# Tuning a nanobody against a PilZ domain-containing protein

The target is a PilZ domain-containing protein from Bacillaceae: MADERRIEPFRYSFNEPLPGFYNKKLSPNISGPLQVKDISLNGLRFSCDENPDLSMKDEVLLSFIYHKETYSAEGRIIWISSDNRTMTCGVNVFMFPESLRNEIYRLGESLNKNKNFI

The starting nanobody, numbered sequentially rather than by an antibody scheme: QVQLVESGGGSVQPGGSLRLSCVVSGYTLSILMTGWFRQVPGKGLEWVSGINVVTGTTYYADSVKGRFTISQDNAKNTVYLQMNSLKPEDTAMYYCAAFGYDYYNYKPYLYWGKGTQVTVSS

Computed backbone of the complex, before any changes:
């Protein structure tokens, strides 16, 4: 039988959002600061100031800081939610760098251990 | 490789002002954004302000809007943060950052400096 405890994909929510920057891949001058809210093996969610030049399906490049290290990612915006000058974007990430992928695995293992103890 | 050197930090009383400077030097890359982060010891980095180098568009965290002003002098490769009406909660190490895209390697980059300390206390 399928393991129903694994229906939902892993997502790690940061206690304090990670600061960084984005740009549109095909129009790099369309850029701005961001805050990474959560991350998974398939994507991430970030917030930023409202930017009318960001749209669904735009490809973006991201860089952010975690534990004094810079990480980068490339992906496509798959949803946008706007709320009073703030935009939140869900990104499907094409490829994480190996170091960031390893960190995501470590975060996922920590959550699984906690679930197993409860 | 881009290097960033912050200066202008120091100690002031609440309500005071400081002007931070960040000299951007070294290897020439396509810089898209420059800006400032800050960190209170024992806490994560907090985004403060940024400026789009090409368009001049400025960005501010809600906690500093109306009090801080970011500007740039491209002739001197320098980014400034004018901090007015300083509060004790503005006490932090302030880091300058440069974000850009390396078209040769198809990679974004984010460089940041060693920081300059700002202390606001009575």
């Amino acid at each position: 039988m399928a393991d129903e405890r694994r229906i939902e994909p892993f997502r790690y929510s940061f206690n304090e959002p990670l600061p960084g920057f984005y740009n549109k891949k095909l129009s790099p001058n369309i850029s701005g600061p961001l805050q990474v809210k959560d991350i998974s093996l398939n994507g991430l969610r970030f917030s930023c100031d409202e930017n009318p030049d960001l749209s669904m399906k735009d490809e973006v490049l991201l860089s952010f800081i975690y534990h004094k290290e810079t990480y980068s990612a490339e992906g496509r915006i798959i949803w946008i939610s706007s709320d009073n000058r703030t935009m939140t974007c869900g990104v499907n990430v094409f490829m994480f760098p190996e170091s960031l992928r390893n960190e995501i695995y470590r975060l996922g293992e920590s959550l699984n251990k906690n679930k197993n103890f409860i | 490789q881009v290097q960033l050197v912050e200066s202008g930090g120091g100690s002031v009383q609440p309500g005071g002002s400081l002007r931070l400077s960040c000299v951007v030097s070294g290897y020439t890359l396509s810089i898209l954004m420059t800006g400032w982060f800050r960190q209170v010891p024992g806490k994560g980095l907090e985004w403060v302000s940024g400026i789009n180098v090409v368009t001049g568009t400025t960005y501010y965290a809600d906690s500093v809007k109306g009090r801080f002003t970011i500007s740039q002098d491209n002739a001197k490769n320098t980014v400034y943060l004018q901090m007015n009406s300083l509060k004790p909660e503005d006490t932090a190490m302030y880091y300058c950052a440069a974000f850009g895209y390396d078209y040769y390697n198809y990679k974004p980059y984010l460089y940041w400096g060693k920081g300059t300390q700002v202390t606001v206390s009575s």

All structures and mutation effects described here are computed predictions, not measurements.

## Step 1: Positions 32, 54, 59 and 110

The binder receives tryptophan in place of both Leu32 and Tyr59, aspartate in place of Val54, and tyrosine in place of Leu110. On the target, Leu32 touches Asn23 and Pro28, Val54 meets Asn29, and Tyr59 reaches Ser31, Pro33 and Asp49. Leu110 nestles among the target's Phe21, Ser63, Phe64, Ile65 and Thr70.

Predicted binding deteriorates sharply, so the starting design remains the reference. No reliable complex emerges. The larger rings may crowd the interface, but no single mutation can be blamed.

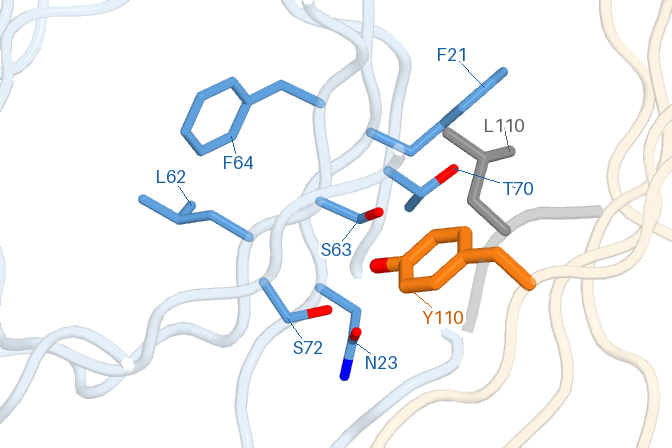
Tyrosine (orange) in place of Leu110 (gray), near the target's Phe21, Ser63 and Phe64 (blue). The close-ups each come from a single predicted structure, whose polar contacts are dashed; the discussion ignores those that don't recur across predictions.

## Step 2: Position 110

Next comes asparagine in place of Leu110, the CDR3 residue beside the target's Phe21 and Ile65.

This variant is expected to bind far less tightly than the reference and is dropped. Its placement on the target is uncertain. Asparagine is close to leucine in size, but its polar amide probably suits this greasy patch poorly.

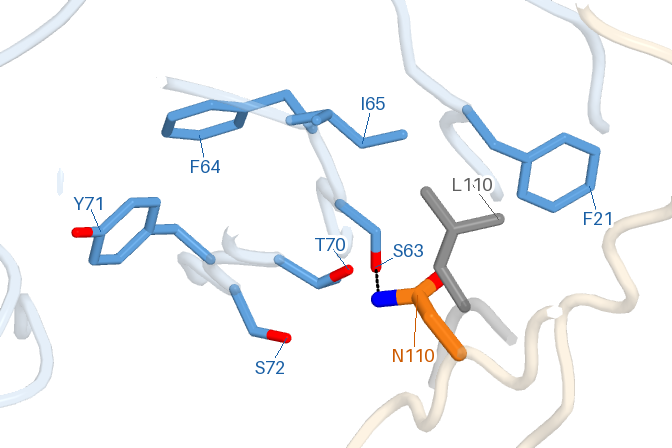
Asparagine in place of Leu110, with the target's Phe21, Ile65 and Thr70.

## Step 3: Position 59

CDR2 takes phenylalanine in place of Tyr59, which hydrogen-bonds to the backbone of the target's Ser31 and touches Pro33 and Asp49.

The variant is predicted to engage the target more strongly and becomes the reference. Phe59 gives up the hydrogen bond and lies against the target's Gly32 and Pro33, a flat surface that plausibly suits a nonpolar ring. The binder's Trp47 also reaches the target's Gln35, and the backbone of its Pro108 bonds to the target's Ser72.

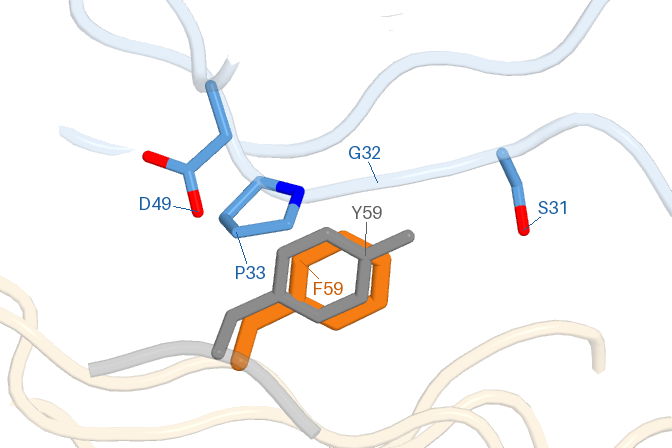
Phenylalanine in place of Tyr59, with the target's Ser31, Gly32, Pro33 and Asp49.

## Step 4: Positions 32, 54, 97 and 110

This step puts isoleucine in place of Leu32, alanine in place of Val54, valine in place of Ala97, and proline in place of Leu110. Ala97 only grazes the target's Phe21, while the others make the contacts described in step 1.

The predicted outlook is strongly negative, and the reference stands. No dependable binding arrangement is found. Proline is a suspect, since it lacks leucine's reach and cannot donate a backbone hydrogen bond, but its effect is not isolated.

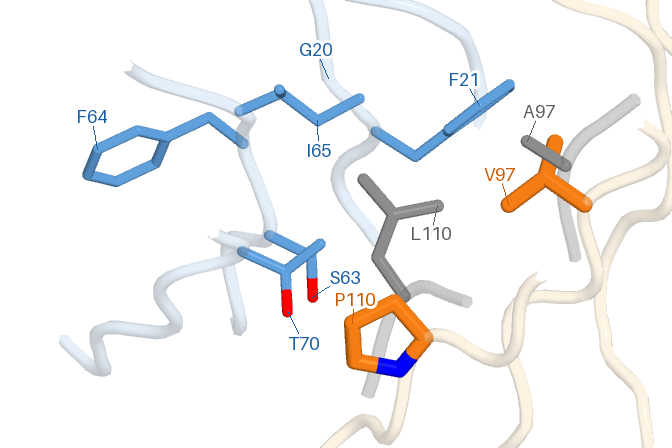
Proline in place of Leu110 and valine in place of Ala97, near the target's Phe21, Ile65 and Thr70.

## Step 5: Position 101

CDR3 gets phenylalanine in place of Tyr101, which rests against the target's Leu61.

This form is predicted to perform worse than the reference and is set aside. The ring still meets Leu61, and the binder's Gln39 and Tyr95 even gain hydrogen bonds to the target's Lys68. The contacts do not explain the decline.

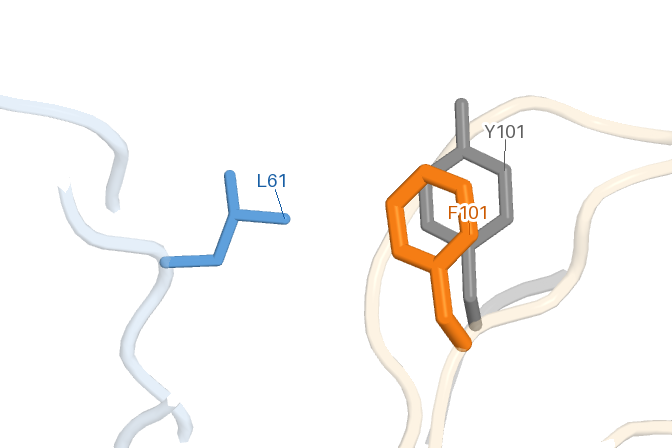
Phenylalanine in place of Tyr101, beside the target's Leu61.

## Step 6: Position 31

Here the mutation is proline in place of Ile31, a CDR1 residue with no lasting contact to the target.

This one is predicted to bind more tightly and becomes the reference. Pro31 makes no lasting contact either, so the benefit appears indirect. Proline restricts the backbone and may steady the loop carrying the binder's Leu32 and Met33.

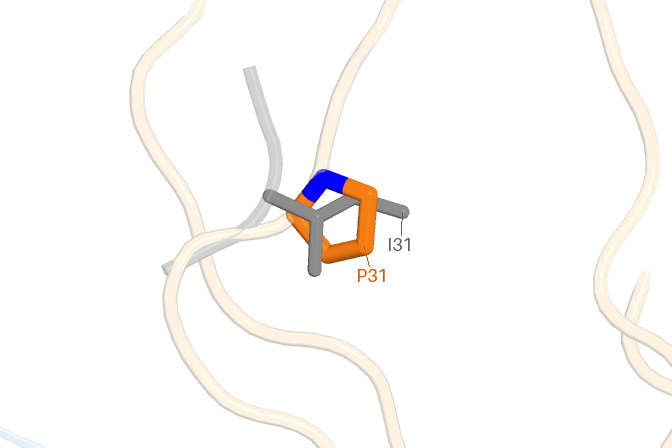
Proline in place of Ile31, with no target residue close enough to draw.

## Step 7: Position 110

The binder now tries threonine in place of Leu110, whose contacts stretch from the target's Phe21 to Thr70.

Predicted binding deteriorates sharply, so leucine stays. Thr110 touches only Thr70, and the binder's Met33, Trp47 and Phe99 also lose contacts, although its Trp112 gains a hydrogen bond to Thr70. Threonine seems too short and polar for this patch.

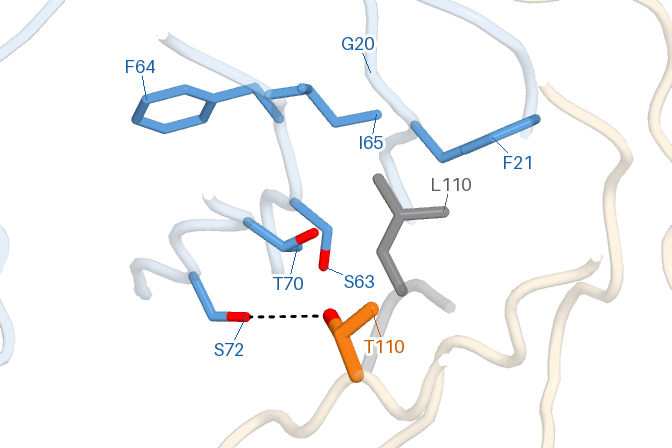
Threonine in place of Leu110, with the target's Phe21, Ile65 and Thr70.

## Step 8: Position 108

CDR3 takes histidine in place of Pro108, which touches the target's Leu61 and Ser72 and bonds to the latter through its backbone.

The variant is expected to bind less tightly, and the reference is unchanged. His108 keeps Leu61 and hydrogen-bonds to the target's Asn23, but loses Ser72. The new bond may not make up for giving up a compact, rigid residue.

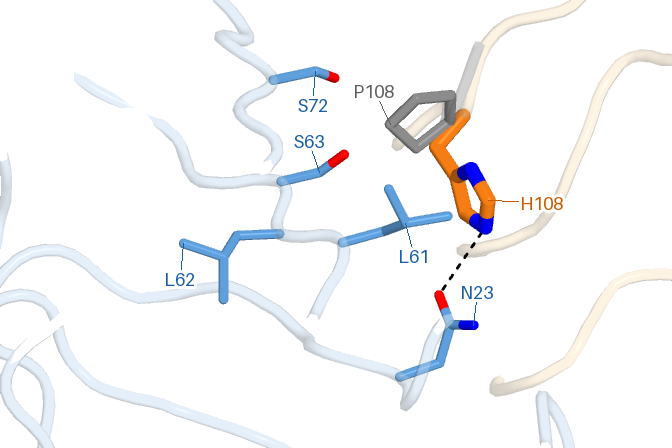
Histidine in place of Pro108, with the target's Asn23, Leu61 and Ser72.

## Step 9: Position 52

CDR2 receives aspartate in place of Asn52, which hydrogen-bonds to the target's Ser31 and the backbone of Asn29.

Modelled engagement is far weaker, and the mutation is dropped. Asp52 holds no stable contact, and the binder's Leu32 slips from the target's Asn23 and Pro28 to Asn29. Aspartate has the same shape as asparagine, so the likely trouble is a negative charge that is costly to bury.

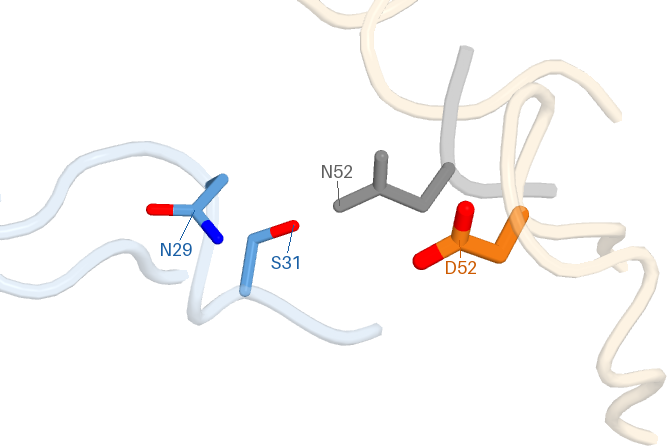
Aspartate in place of Asn52, with the target's Asn29 and Ser31.

## Step 10: Position 33

CDR1 gets tyrosine in place of Met33, which lies across the target's Phe21, Ser31, Gly32 and Pro33.

The computed binding outlook is strongly negative, so methionine stays. The variant has no trustworthy position on the target. A broad, rigid ring probably cannot fit where flexible methionine does.

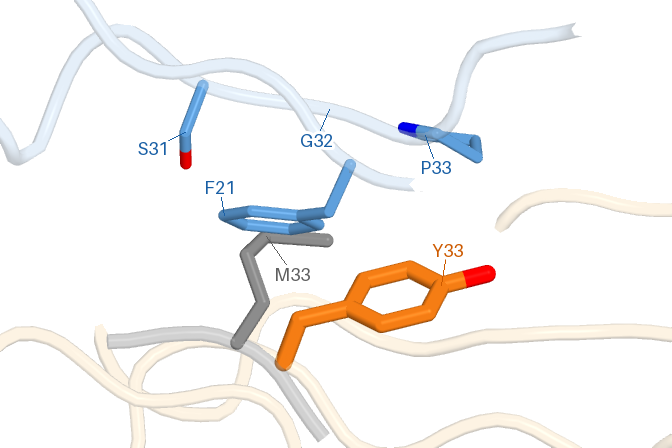
Tyrosine in place of Met33, with the target's Phe21, Ser31, Gly32 and Pro33.

## Step 11: Positions 32, 52, 97 and 101

This variant has isoleucine in place of Leu32, histidine in place of Asn52, asparagine in place of Ala97, and lysine in place of Tyr101. The original residues meet the target at Asn23 and Pro28, at Asn29 and Ser31, lightly at Phe21, and at Leu61, respectively.

It is predicted to perform far worse and is discarded. Ile32 loses Pro28, and His52 bonds to Ser31 but not Asn29. Asn97 and Lys101 put polar side chains against hydrophobic Phe21 and Leu61. Any of these could contribute.

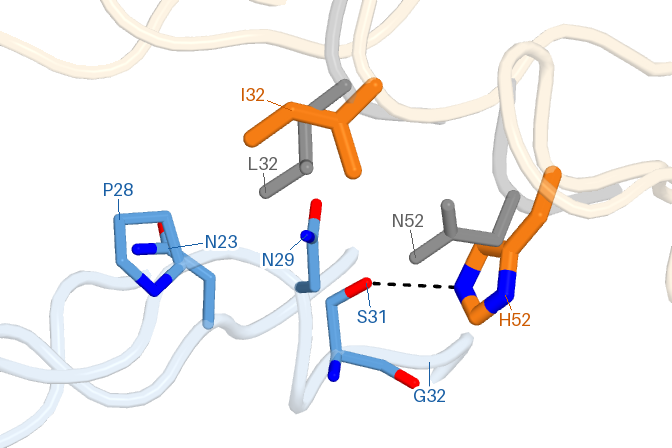
Isoleucine in place of Leu32 and histidine in place of Asn52, near the target's Asn23, Pro28, Asn29 and Ser31.

## Step 12: Positions 32, 33, 59 and 109

The mutations are proline in place of Leu32, glutamine in place of Met33, tyrosine in place of Phe59, and phenylalanine in place of Tyr109. The first three positions cover the target's Phe21, Asn23, Pro28 and Ser31 to Pro33, while Tyr109 merely brushes its Ser63.

This one is predicted to be far looser than the reference, which stays. No convincing complex forms. Disturbed hydrophobic packing in CDR1 is a plausible cause, though the set also undoes step 3.

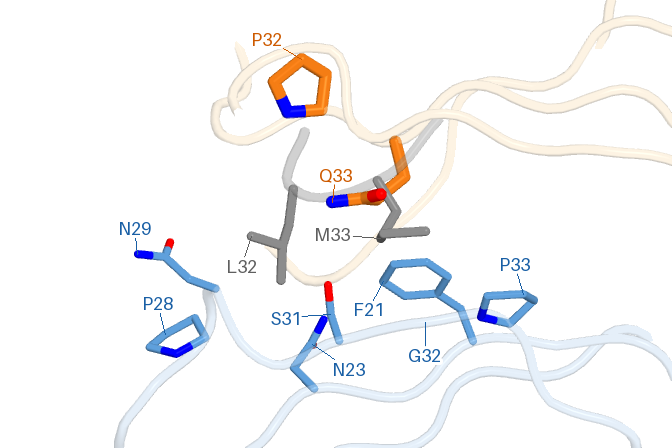
Glutamine in place of Met33 and proline in place of Leu32, near the target's Phe21, Pro28 and Ser31.

## Step 13: Positions 32, 33, 54 and 101

The binder takes phenylalanine in place of both Leu32 and Tyr101, leucine in place of Met33, and asparagine in place of Val54. These sites face the target's Pro28, Leu61, Phe21 and Asn29, respectively.

Modelled binding deteriorates, and the set is not kept. Most contacts survive and Asn54 adds a hydrogen bond to Asn29, but Leu33 misses the target's Pro33. Phe101 was unfavorable alone and may account for some of the decline.

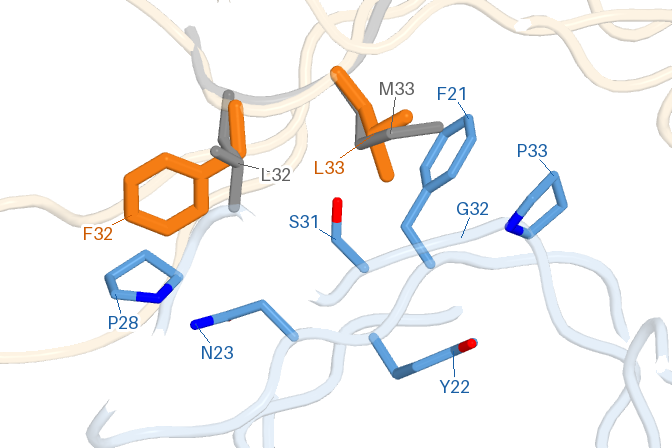
Leucine in place of Met33 and phenylalanine in place of Leu32, near the target's Phe21, Pro28 and Pro33.

## Step 14: Position 108

Next is threonine in place of Pro108, the binder residue beside the target's Leu61 and Ser72.

The variant is expected to bind less tightly, so proline stays. Thr108 keeps Leu61 and hydrogen-bonds to the target's Ser63, but loses Ser72. As with histidine, a new polar contact seems not to compensate for losing proline's shape.

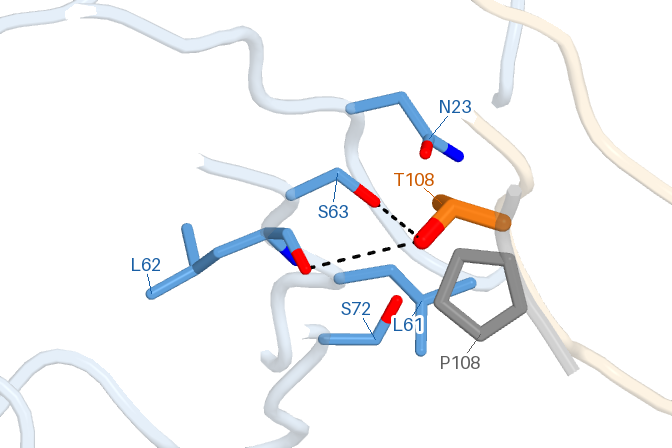
Threonine in place of Pro108, with the target's Leu61, Ser63 and Ser72.

## Step 15: Positions 52, 59, 99 and 108

This step puts leucine in place of Asn52, tryptophan in place of Phe59, tyrosine in place of Phe99, and alanine in place of Pro108. Phe99 spans the target's Phe21, Tyr22, Asn23, Leu62 and Ser63. The others meet its Asn29 and Ser31, Gly32 and Pro33, and Leu61 and Ser72, respectively.

The variant is predicted to engage about as strongly as the reference, which is retained. Leu52 loses asparagine's hydrogen bonds, and Ala108 loses Ser72. Meanwhile Trp59 reaches the target's Asp49, and Tyr99 bonds to Asn23 and the Leu61 backbone. Gains and losses may cancel.

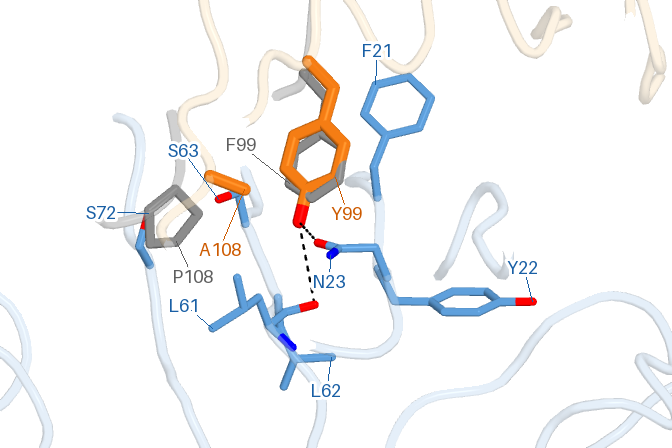
Tyrosine in place of Phe99 and alanine in place of Pro108, near the target's Phe21, Asn23, Leu61 and Ser63.

## Step 16: Positions 99, 100, 101 and 106

CDR3 receives histidine in place of Phe99, leucine in place of Gly100, phenylalanine in place of Tyr101, and glycine in place of Tyr106. Phe99 lies by the target's Phe21, Asn23 and Ser63, and Tyr101 by its Leu61. The other two have no lasting contact.

The predicted outlook is positive, and this becomes the reference. His99 stays against Phe21 while hydrogen-bonding to Asn23 and Ser63, and Phe101 touches the target's Pro28 as well as Leu61. Leu100 stays clear, and Gly106 only skims Leu61. Histidine plausibly suits this partly polar site, but the credit belongs to the whole set.

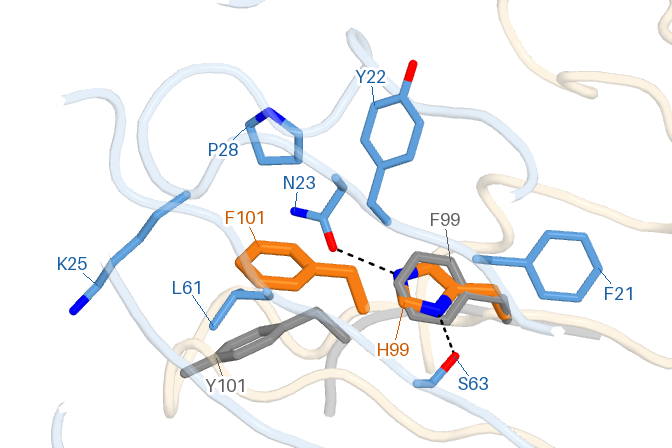
Histidine in place of Phe99 and phenylalanine in place of Tyr101, near the target's Phe21, Asn23, Pro28, Leu61 and Ser63.

## What this target wants from a binder

The best design combines steps 3, 6 and 16: QVQLVESGGGSVQPGGSLRLSCVVSGYTLSPLMTGWFRQVPGKGLEWVSGINVVTGTTFYADSVKGRFTISQDNAKNTVYLQMNSLKPEDTAMYYCAAHLFDYYNGKPYLYWGKGTQVTVSS

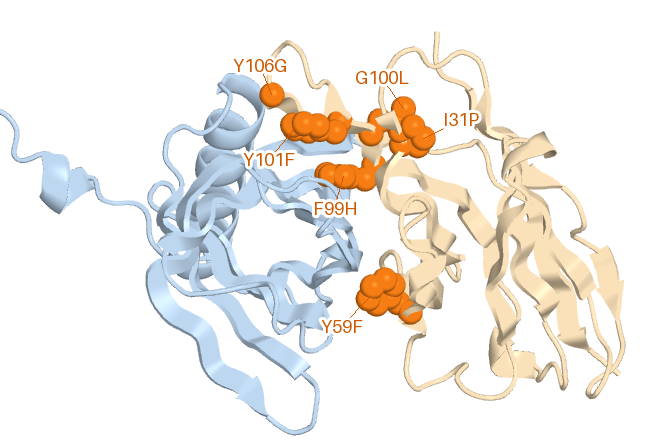
The final complex, with the target pale blue, the binder pale orange and the mutated side chains as orange spheres.

This design has a confidently modelled interface and is predicted to bind far better than the start. The predictions favor hydrophobic cover for the target's Pro19, Phe21 and Ile65, shared among the binder's Met33, Leu110 and framework residues Phe37, Leu45 and Trp112. Leucine at 110 and flexible methionine at 33 look especially worth keeping.

Around that core, they favor Leu32 against the target's Pro28, a nonpolar ring at 59 over its Gly32 and Pro33, and proline at binder positions 31 and 108. Position 52 does well with neutral asparagine, though step 15 suggests its hydrogen bonds can be traded away. His99 matches the target's Asn23 and Ser63, but both it and Phe101 are supported only as part of the combined CDR3 change.

The predictions argue against polar side chains at 110 or 108, a bulky ring at 33 and a negative charge at 52. They also caution against judging a mutation by its new hydrogen bonds alone, since several variants gain one and still fare worse.